# Mutating a nanobody against a carboxypeptidase regulatory-like domain

The target was a carboxypeptidase regulatory-like domain-containing protein from Planctomycetaceae.

Target sequence: MNSFIRPRLAGAVLLALFISAGCGGKSEDLPETVAVSGVVTYKGNPVPEATIMLYPVQGRKPASGRSDAEGKFTLTTFNKDDGALPGEHQVTVNAFQSTPEGVSMKSSIPTKYSNPSSSPLKVTVSETEPELKLELTD

Starting nanobody, numbered sequentially along the chain: EVQLVESGGGLVQPGGSLTLSCAASGSLSRYYATAWYRQAPGKKRELVAGISGDGVTLYADSVKGRFTISRDNAKNSVYLQMNSLRAEDTAVYYCAVLGYGDDDYIHWGQGTLVTVSS

Backbone model:
Amino acid sequence: MNSFIRPRLAGAVLLALFISAGCGGKSEDLPETVAVSGVVTYKGNPVPEATIMLYPVQGRKPASGRSDAEGKFTLTTFNKDDGALPGEHQVTVNAFQSTPEGVSMKSSIPTKYSNPSSSPLKVTVSETEPELKLELTD
Amino acid sequence: EVQLVESGGGLVQPGGSLTLSCAASGSLSRYYATAWYRQAPGKKRELVAGISGDGVTLYADSVKGRFTISRDNAKNSVYLQMNSLRAEDTAVYYCAVLGYGDDDYIHWGQGTLVTVSS
């Protein structure tokens, strides 16, 4: 009589002990965003080094971006360049003057665009309009 | 009109640290920017650091890496953490708010003296 057959009891116990899912992703259940890029101009000229904020009318997390030398920007809400929550947003733009003599707190654009209470800029974020054109005027 | 009260100035040795505080009588987030300026004897008042309503910070080159501006909207306060202080940092330090619409409008606090000396 060959007793080479091992009981299967150990196999079932071993499988139960391997489930240790202590490895938590830091990703909460984040709302989906829409990838968004854009360009900001003032009187037809690029606005470099501007901070762009999108404040959603519905929802609580603003998107932000900073323009480059050509006035181009991408937006981030939760993870780099993930865009903005879909829907309507109030938009602000802040840009300090660049001078050869040093730093300045003076605005390079009309300061109405920097005030979240009074900025005339509104955009709707959707997958069908992935690029924003922010054309600032006096 | 907002009232601005600075505190935290004093005498400190070179290489030391100080934290300046500016308490406002109302919300600072309503202004275009809040800033720290300083004036040494015989010098013009100069920008040290600023923070815009949306939280963008700006520093004079002479203080970058040593000074940090921060804001606590719940306490209507702005702070200047000053590290690695030098004799040339000796000045009266002023808190200021800058309004929207009139880029030249500035409202000043009374100032707090910082002396960096052996």
């Amino acid at each position: 009589m060959n007793s080479f057959i091992r009981p299967r009891l150990a196999g079932a116990v071993l499988l139960a002990l391997f489930i240790s899912a202590g490895c938590g992703g830091k990703s909460e259940d984040l709302p989906e965003t829409v990838a968004v890029s854009g360009v900001v101009t003032y009187k037809g000229n690029p606005v470099p080094e501007a901070t762009i904020m999108l404040y959603p009318v519905q929802g609580r997390k603003p998107a932000s971006g900073r323009s480059d030398a050509e006035g181009k920007f991408t937006l981030t809400t939760f993870n780099k360049d993930d865009g903005a929550l879909p829907g309507e947003h109030q938009v602000t733009v802040n840009a300090f003057q660049s001078t050869p003599e040093g730093v300045s707190m003076k605005s390079s654009i009309p300061t109405k665009y920097s005030n979240p209470s009074s900025s005339p800029l509104k955009v709707t974020v959707s997958e069908t309009e992935p690029e924003l054109k922010l054309e600032l005027t006096d | 009109e907002v009232q601005l009260v600075e505190s935290g100035g004093g005498l400190v040795q070179p290489g030391g640290s100080l934290t300046l505080s500016c308490a406002a009588s109302g919300s600072l987030s309503r202004y275009y920017a809040t800033a720290w300026y300083r004036q040494a004897p015989g010098k013009k008042r100069e920008l040290v650091a600023g923070i815009s309503g949306d939280g963008v910070t700006l520093y004079a080159d002479s203080v970058k890496g040593r000074f940090t501006i921060s804001r606590d909207n719940a306490k209507n306060s702005v702070y200047l953490q000053m590290n690695s202080l030098r004799a040339e940092d000796t000045a009266v330090y002023y808190c200021a708010v800058l309004g929207y619409g009139d880029d030249d409008y500035i409202h000043w606090g009374q100032g707090t003296l910082v002396t960096v000396s052996s």

All structures were predicted, and each outcome came from comparing computed interfaces rather than from measurement.

1. The first design carried D104→E in the binder's CDR3, where the aspartate had no consistent contact with the target. Predicted affinity was essentially unchanged, and the starting nanobody remained the incumbent. The longer glutamate only grazed target K106, while binder Y32 gained a hydrogen bond to the backbone of target M105. Bringing an acid near that lysine was apparently not enough to matter.

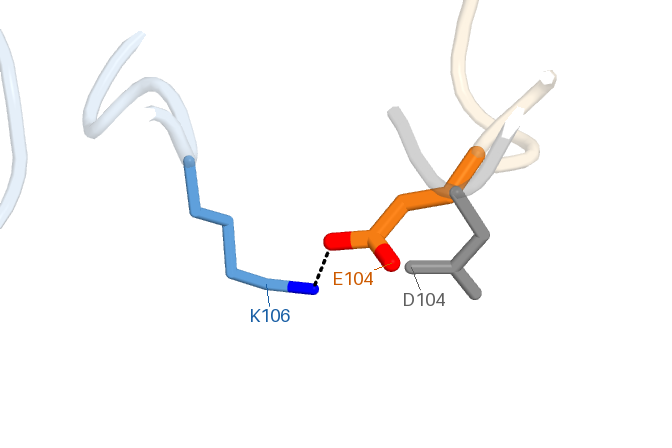
Binder D104→E beside target K106, with the old side chain in gray, the new one in orange and the target in blue. Throughout, dashed lines are the polar contacts of just the one model drawn; a bond that most other predictions lack is treated as absent in the text.

2. Y100→T replaced a CDR3 tyrosine that lay against target T111, S114 and N115. The design underperformed the incumbent in silico and was dropped. It could not be placed on the target with confidence, so its contacts were unknown. A short threonine probably could not cover the surface that the aromatic ring had spanned.

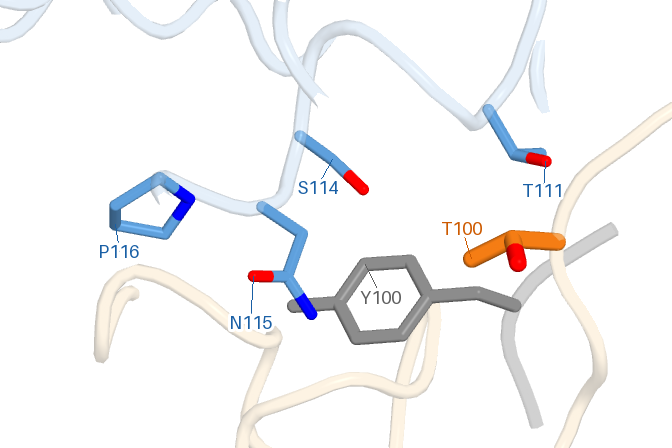
Binder Y100→T with target T111, S114, N115 and P116.

3. In CDR2, D54→L changed an aspartate that lightly brushed target T51, M53, Y55 and N94. The mutation was computed to be strongly unfavorable, and the aspartate stayed. No reliable binding geometry emerged. A leucine side chain cannot form hydrogen bonds, which may have made it a poor match for the hydroxyl and amide groups of this patch.

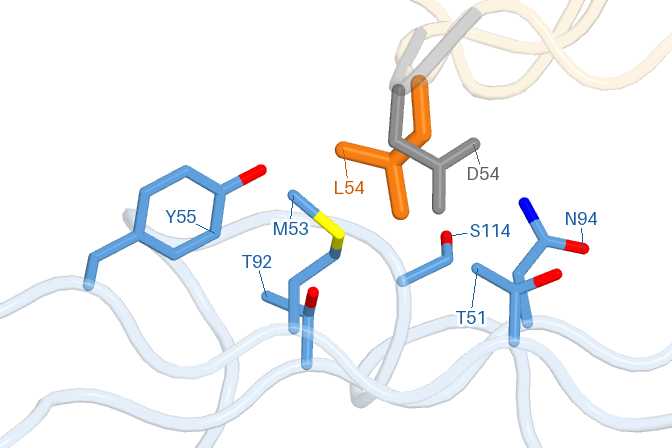
Binder D54→L among target T51, M53, Y55, T92, N94 and S114.

4. D104→Q returned to the CDR3 aspartate that lacked a steady partner. This design outperformed the starting nanobody in silico and became the incumbent. Q104 packed against target K106, S107 and T111, hydrogen-bonded to the backbone of S107, and used its own backbone to bond to K106. Binder D103 also gained a backbone hydrogen bond to target K106, although binder Y100 lost its packing with target S114. Since the similarly sized glutamate had made no difference, the benefit probably came from the neutral amide, which can donate hydrogen bonds as well as accept them.

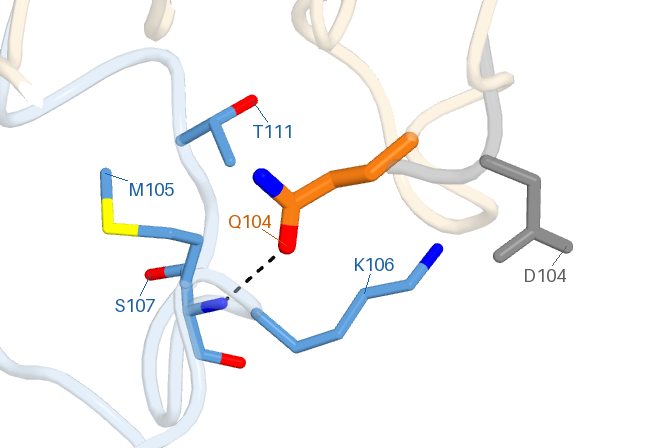
Binder D104→Q alongside target M105, K106, S107 and T111.

5. With Q104 in place, G101→R added a large side chain to a CDR3 glycine whose backbone hydrogen-bonded to target T111. Predicted affinity was lower, so the glycine was retained. The arginine merely skimmed T111, and binder Y100 took over the backbone bond and regained contact with target S114. Meanwhile, binder Y32 lost its hydrogen bond and packing with target N94, and binder D103 lost its bond to target K106. Glycine may have allowed a loop shape that arginine disturbed.

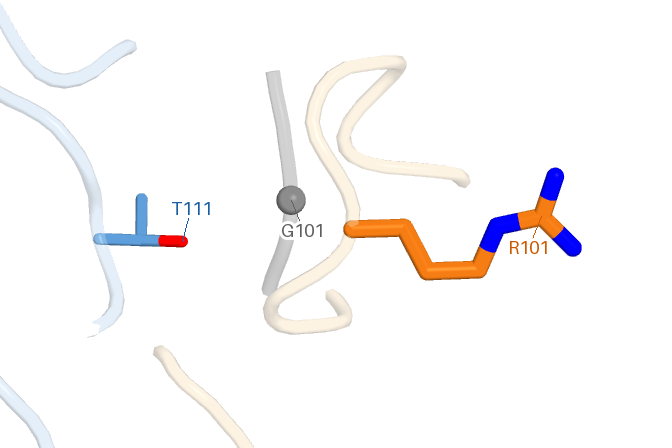
Binder G101→R next to target T111.

6. Y100→R exchanged the CDR3 tyrosine, now resting on target T111 and N115, for a long, positively charged residue. The result was far inferior by the score and was discarded. The prediction did not settle on a trustworthy complex. Considered with the threonine variant, this suggested that neither polarity nor reach could substitute for the flat ring.

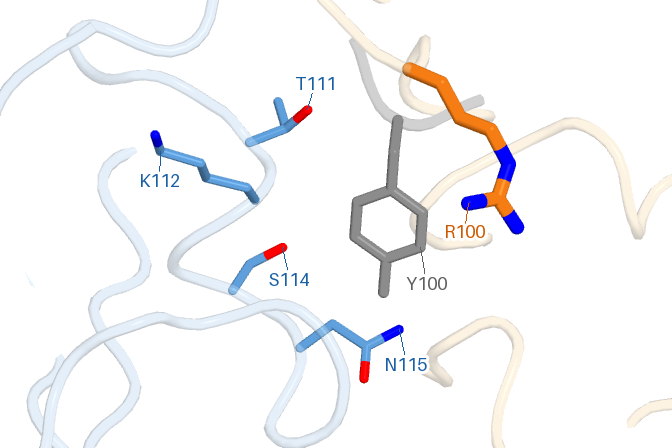
Binder Y100→R with target T111, K112, S114 and N115.

7. Further along CDR3, I106→D altered an isoleucine that made only glancing contact with target K106. The mutation was computed to be roughly neutral and was not carried forward. The aspartate found no lasting partner, despite the nearby lysine. Elsewhere, binder D54 gained a hydrogen bond to target T92 and packing with target P116, and binder V56 met target N94. Binder Y32 lost its contacts with N94, and binder D103 its bond to target K106. These gains and losses may have cancelled.

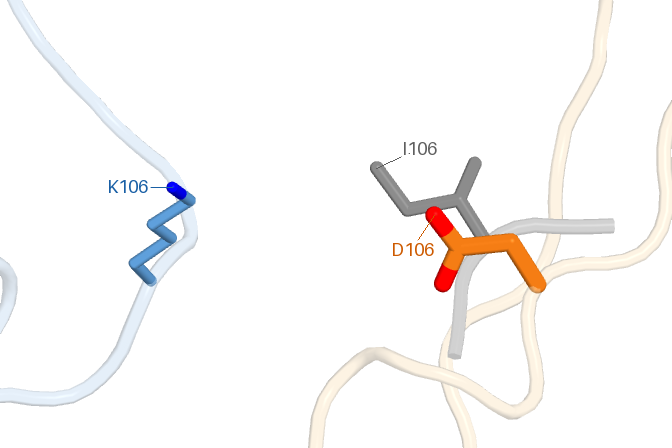
Binder I106→D near target K106.

8. G50→M put a methionine on a CDR2 glycine that just reached target M105. It was predicted to destabilize the complex severely, and the incumbent stood. No dependable pose was obtained. One plausible reading was that the absence of a side chain left room for the target's methionine, so added bulk crowded it.

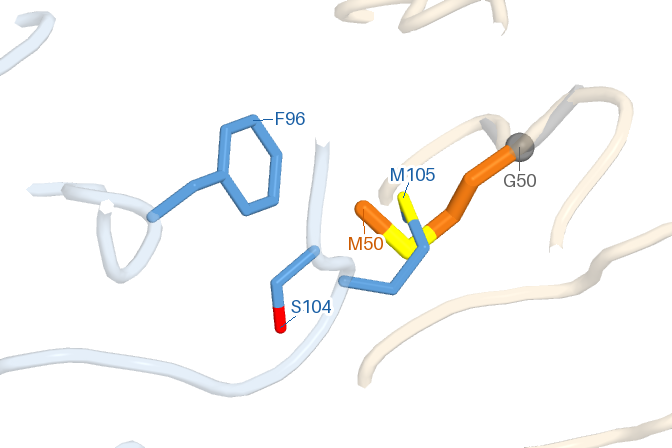
Binder G50→M, laid onto the earlier design's pose, with target F96, S104 and M105.

9. R30→S shortened a CDR1 arginine that had no persistent contact with the target. The design was superior by the score and became the incumbent, now carrying R30→S/D104→Q. The serine made no steady contact either. Binder I106 settled against target K106, while binder S52 lost a hydrogen bond to target N94. These contacts did not explain the improvement.

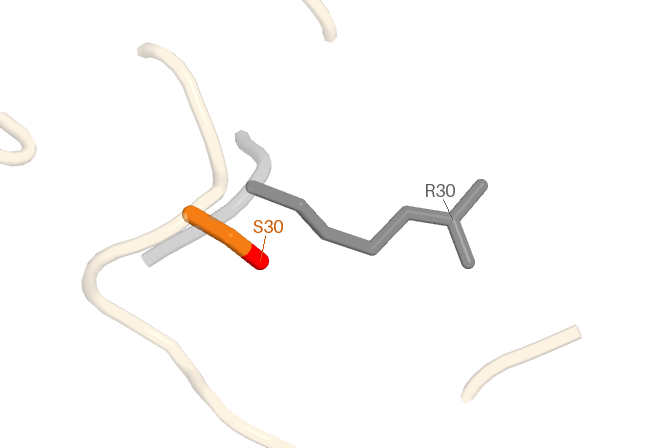
Binder R30→S, with no target residue close enough to be drawn.

10. L58→Q introduced an amide where a CDR2 leucine nestled against target F96, V103 and M105. The design performed about as well as the incumbent in silico, and the leucine was kept. Glutamine preserved the packing with F96 and M105, gave up V103, and added a hydrogen bond to the backbone of target S104. The new polar contact may have offset the lost hydrophobic one.

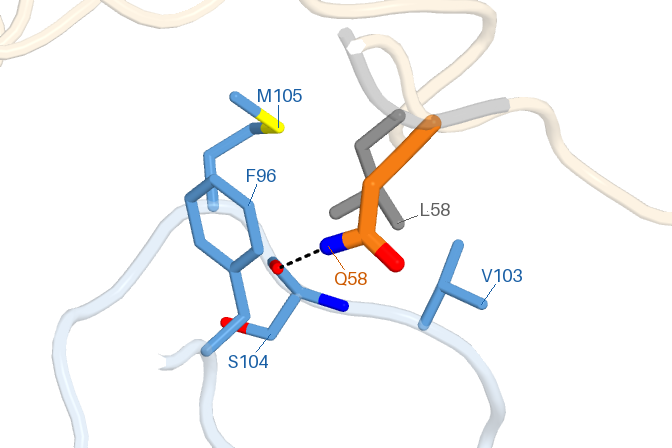
Binder L58→Q against target F96, V103, S104 and M105.

11. In CDR1, Y32→L replaced a tyrosine that packed against target F96, S107, T111 and S114. Predicted affinity was much lower, and the mutation was rejected. Leucine made only faint contact with target N94, T111 and S114. The losses spread, with binder V56 leaving target F96 and both binder Q104 and I106 losing their packing with target K106. The tyrosine seemed to fill a space that leucine could not, and perhaps helped to seat the other loops.

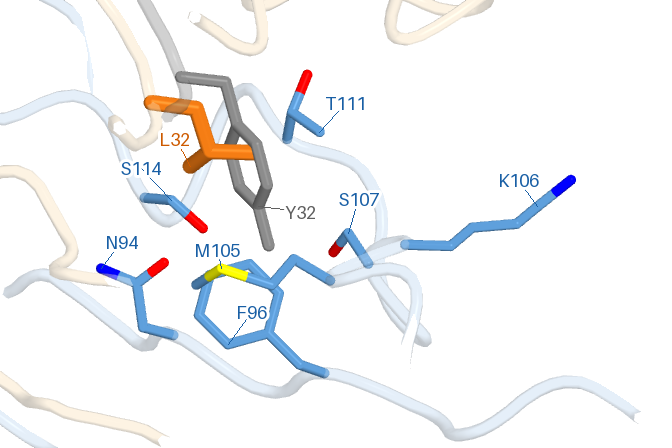
Binder Y32→L amid target N94, F96, M105, K106, S107, T111 and S114.

12. L98→D placed an acid at a CDR3 position where leucine leaned on target M105. This design underperformed by a wide margin in silico and was set aside. The aspartate held no steady contact, and the nanobody shifted on the target. Binder Q104 lost its packing with target K106 and T111, along with its hydrogen bond to the target S107 backbone. Burying a charge against methionine is costly, which probably encouraged the shift.

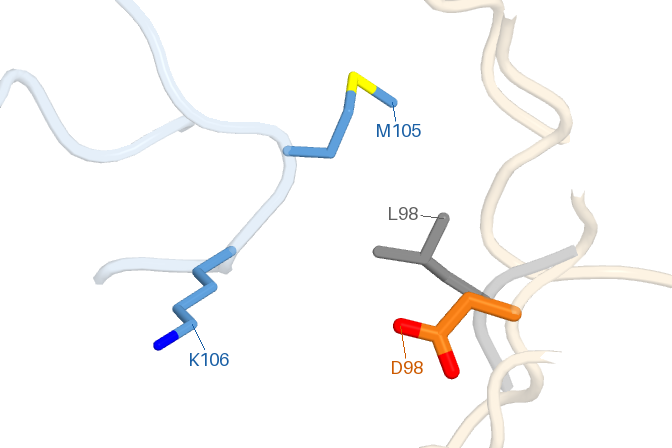
Binder L98→D beside target M105 and K106.

13. Y100→L put an aliphatic side chain in place of the CDR3 ring that contacted target T111 and N115. The change was computed to be highly unfavorable, leaving the incumbent in place. The nanobody's position on the target was again uncertain. With threonine, arginine and leucine all falling short, the site appeared to need something particular to tyrosine, although ring and hydroxyl were never tested separately.

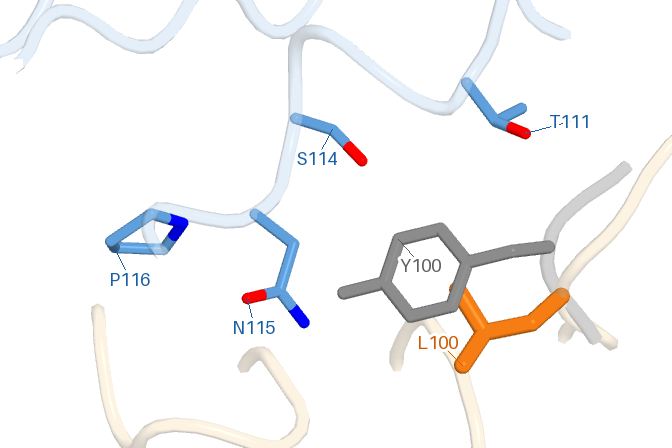
Binder Y100→L with target T111, S114, N115 and P116.

14. Y32→Q substituted a flexible, polar residue for the CDR1 tyrosine lying among target F96, S107, T111 and S114. The mutation was predicted to destabilize the complex greatly and was not adopted. There was no credible pose to inspect. Because leucine had also fared poorly, the size and shape of tyrosine likely mattered more than hydrophobicity or polarity alone.

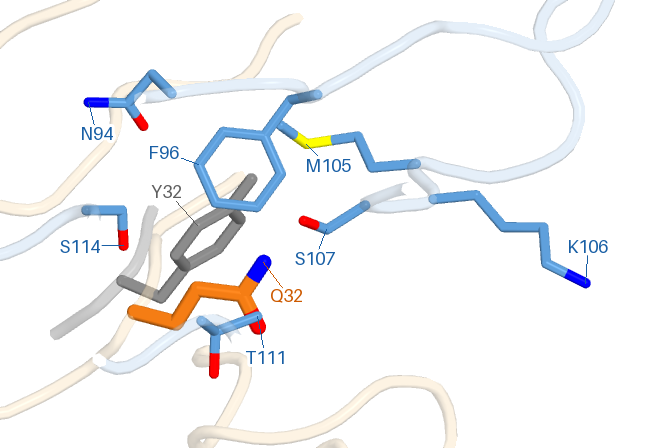
Binder Y32→Q amid target N94, F96, M105, K106, S107, T111 and S114.

15. D54→N converted the CDR2 aspartate, which in the incumbent hydrogen-bonded to target N94, into its amide. Predicted affinity was much higher, and this design became the incumbent. N54 hydrogen-bonded to both target T92 and N94 and packed against target P116. Binder S52 recovered its bond to N94, while binder I106 lost its packing with target K106. Asparagine keeps the shape of aspartate but removes the charge and adds a hydrogen-bond donor. That probably suited this uncharged patch while preserving the polarity that leucine had lacked.

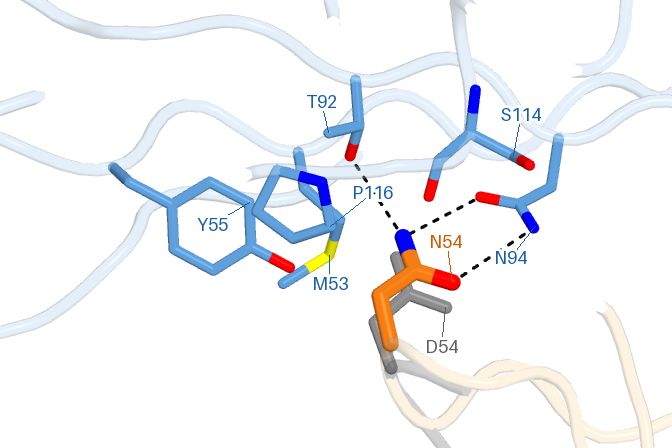
Binder D54→N among target M53, Y55, T92, N94, S114 and P116.

16. N54→T swapped that asparagine, with its bonds to target T92 and N94 and its contact with target P116, for a branched residue bearing a hydroxyl. The design was inferior by the score, so asparagine remained. Threonine kept the N94 bond and the P116 packing but did not bond to T92. Binder S52 lost its bond to N94, and binder Y32 lost its bond to the target M105 backbone while gaining packing with target F96. Being neutral and polar seemed insufficient, perhaps because bridging two partners required the amide's reach.

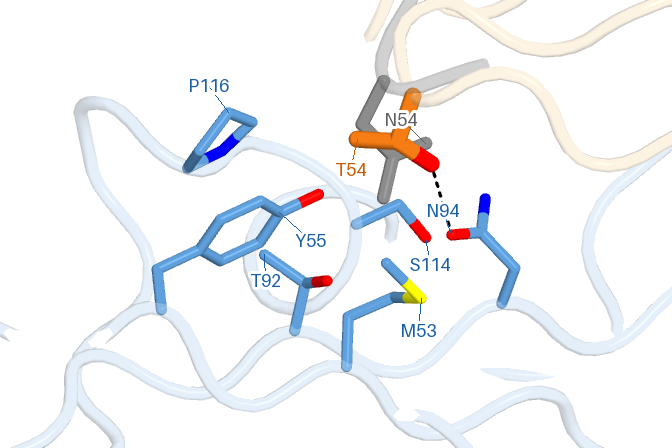
Binder N54→T among target M53, Y55, T92, N94, S114 and P116.

The best design overall was design 15, carrying R30→S/D54→N/D104→Q. It far outperformed the starting nanobody in silico, and its interface was predicted with confidence.

Final sequence: EVQLVESGGGLVQPGGSLTLSCAASGSLSSYYATAWYRQAPGKKRELVAGISGNGVTLYADSVKGRFTISRDNAKNSVYLQMNSLRAEDTAVYYCAVLGYGDDQYIHWGQGTLVTVSS

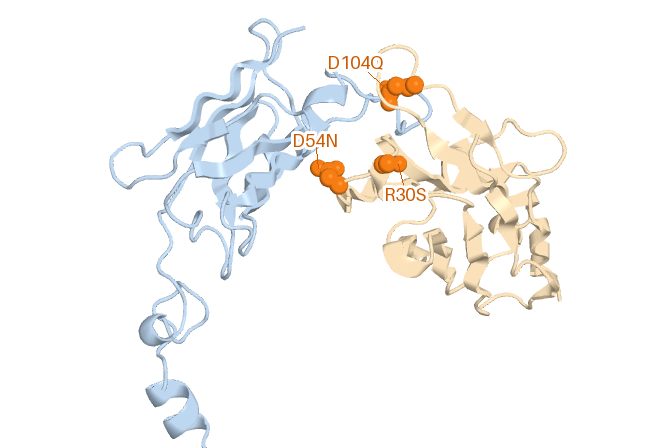
The whole final complex, with the target in pale blue, the binder in pale orange and the R30→S/D54→N/D104→Q side chains as orange spheres.

Against this target, the predictions favored neutral amides at two binder positions: N54 to bridge target T92 and N94, and Q104 to lie along target K106 and T111 and bond to the S107 backbone. They also favored keeping two binder tyrosines, Y32 against target S107, T111 and S114, and Y100 against target T111 and N115. Further hydrogen bonds ran from binder S52 to target N94, and from the backbones of binder G101 and D103 to target T111 and K106, respectively. Serine was preferred to arginine at binder position 30, for no evident structural reason.

The target's hydrophobic F96, V103 and M105 were covered collectively by binder V56, L58, L98 and framework L47, although L47 and V56 were never varied. Position 58 tolerated glutamine, whereas position 98 strongly favored leucine over aspartate. The predictions argued against that charge beside target M105, against bulky replacements for binder G50 and G101, against leucine or threonine in place of the amide at position 54, and against trading either tyrosine for a nonaromatic side chain.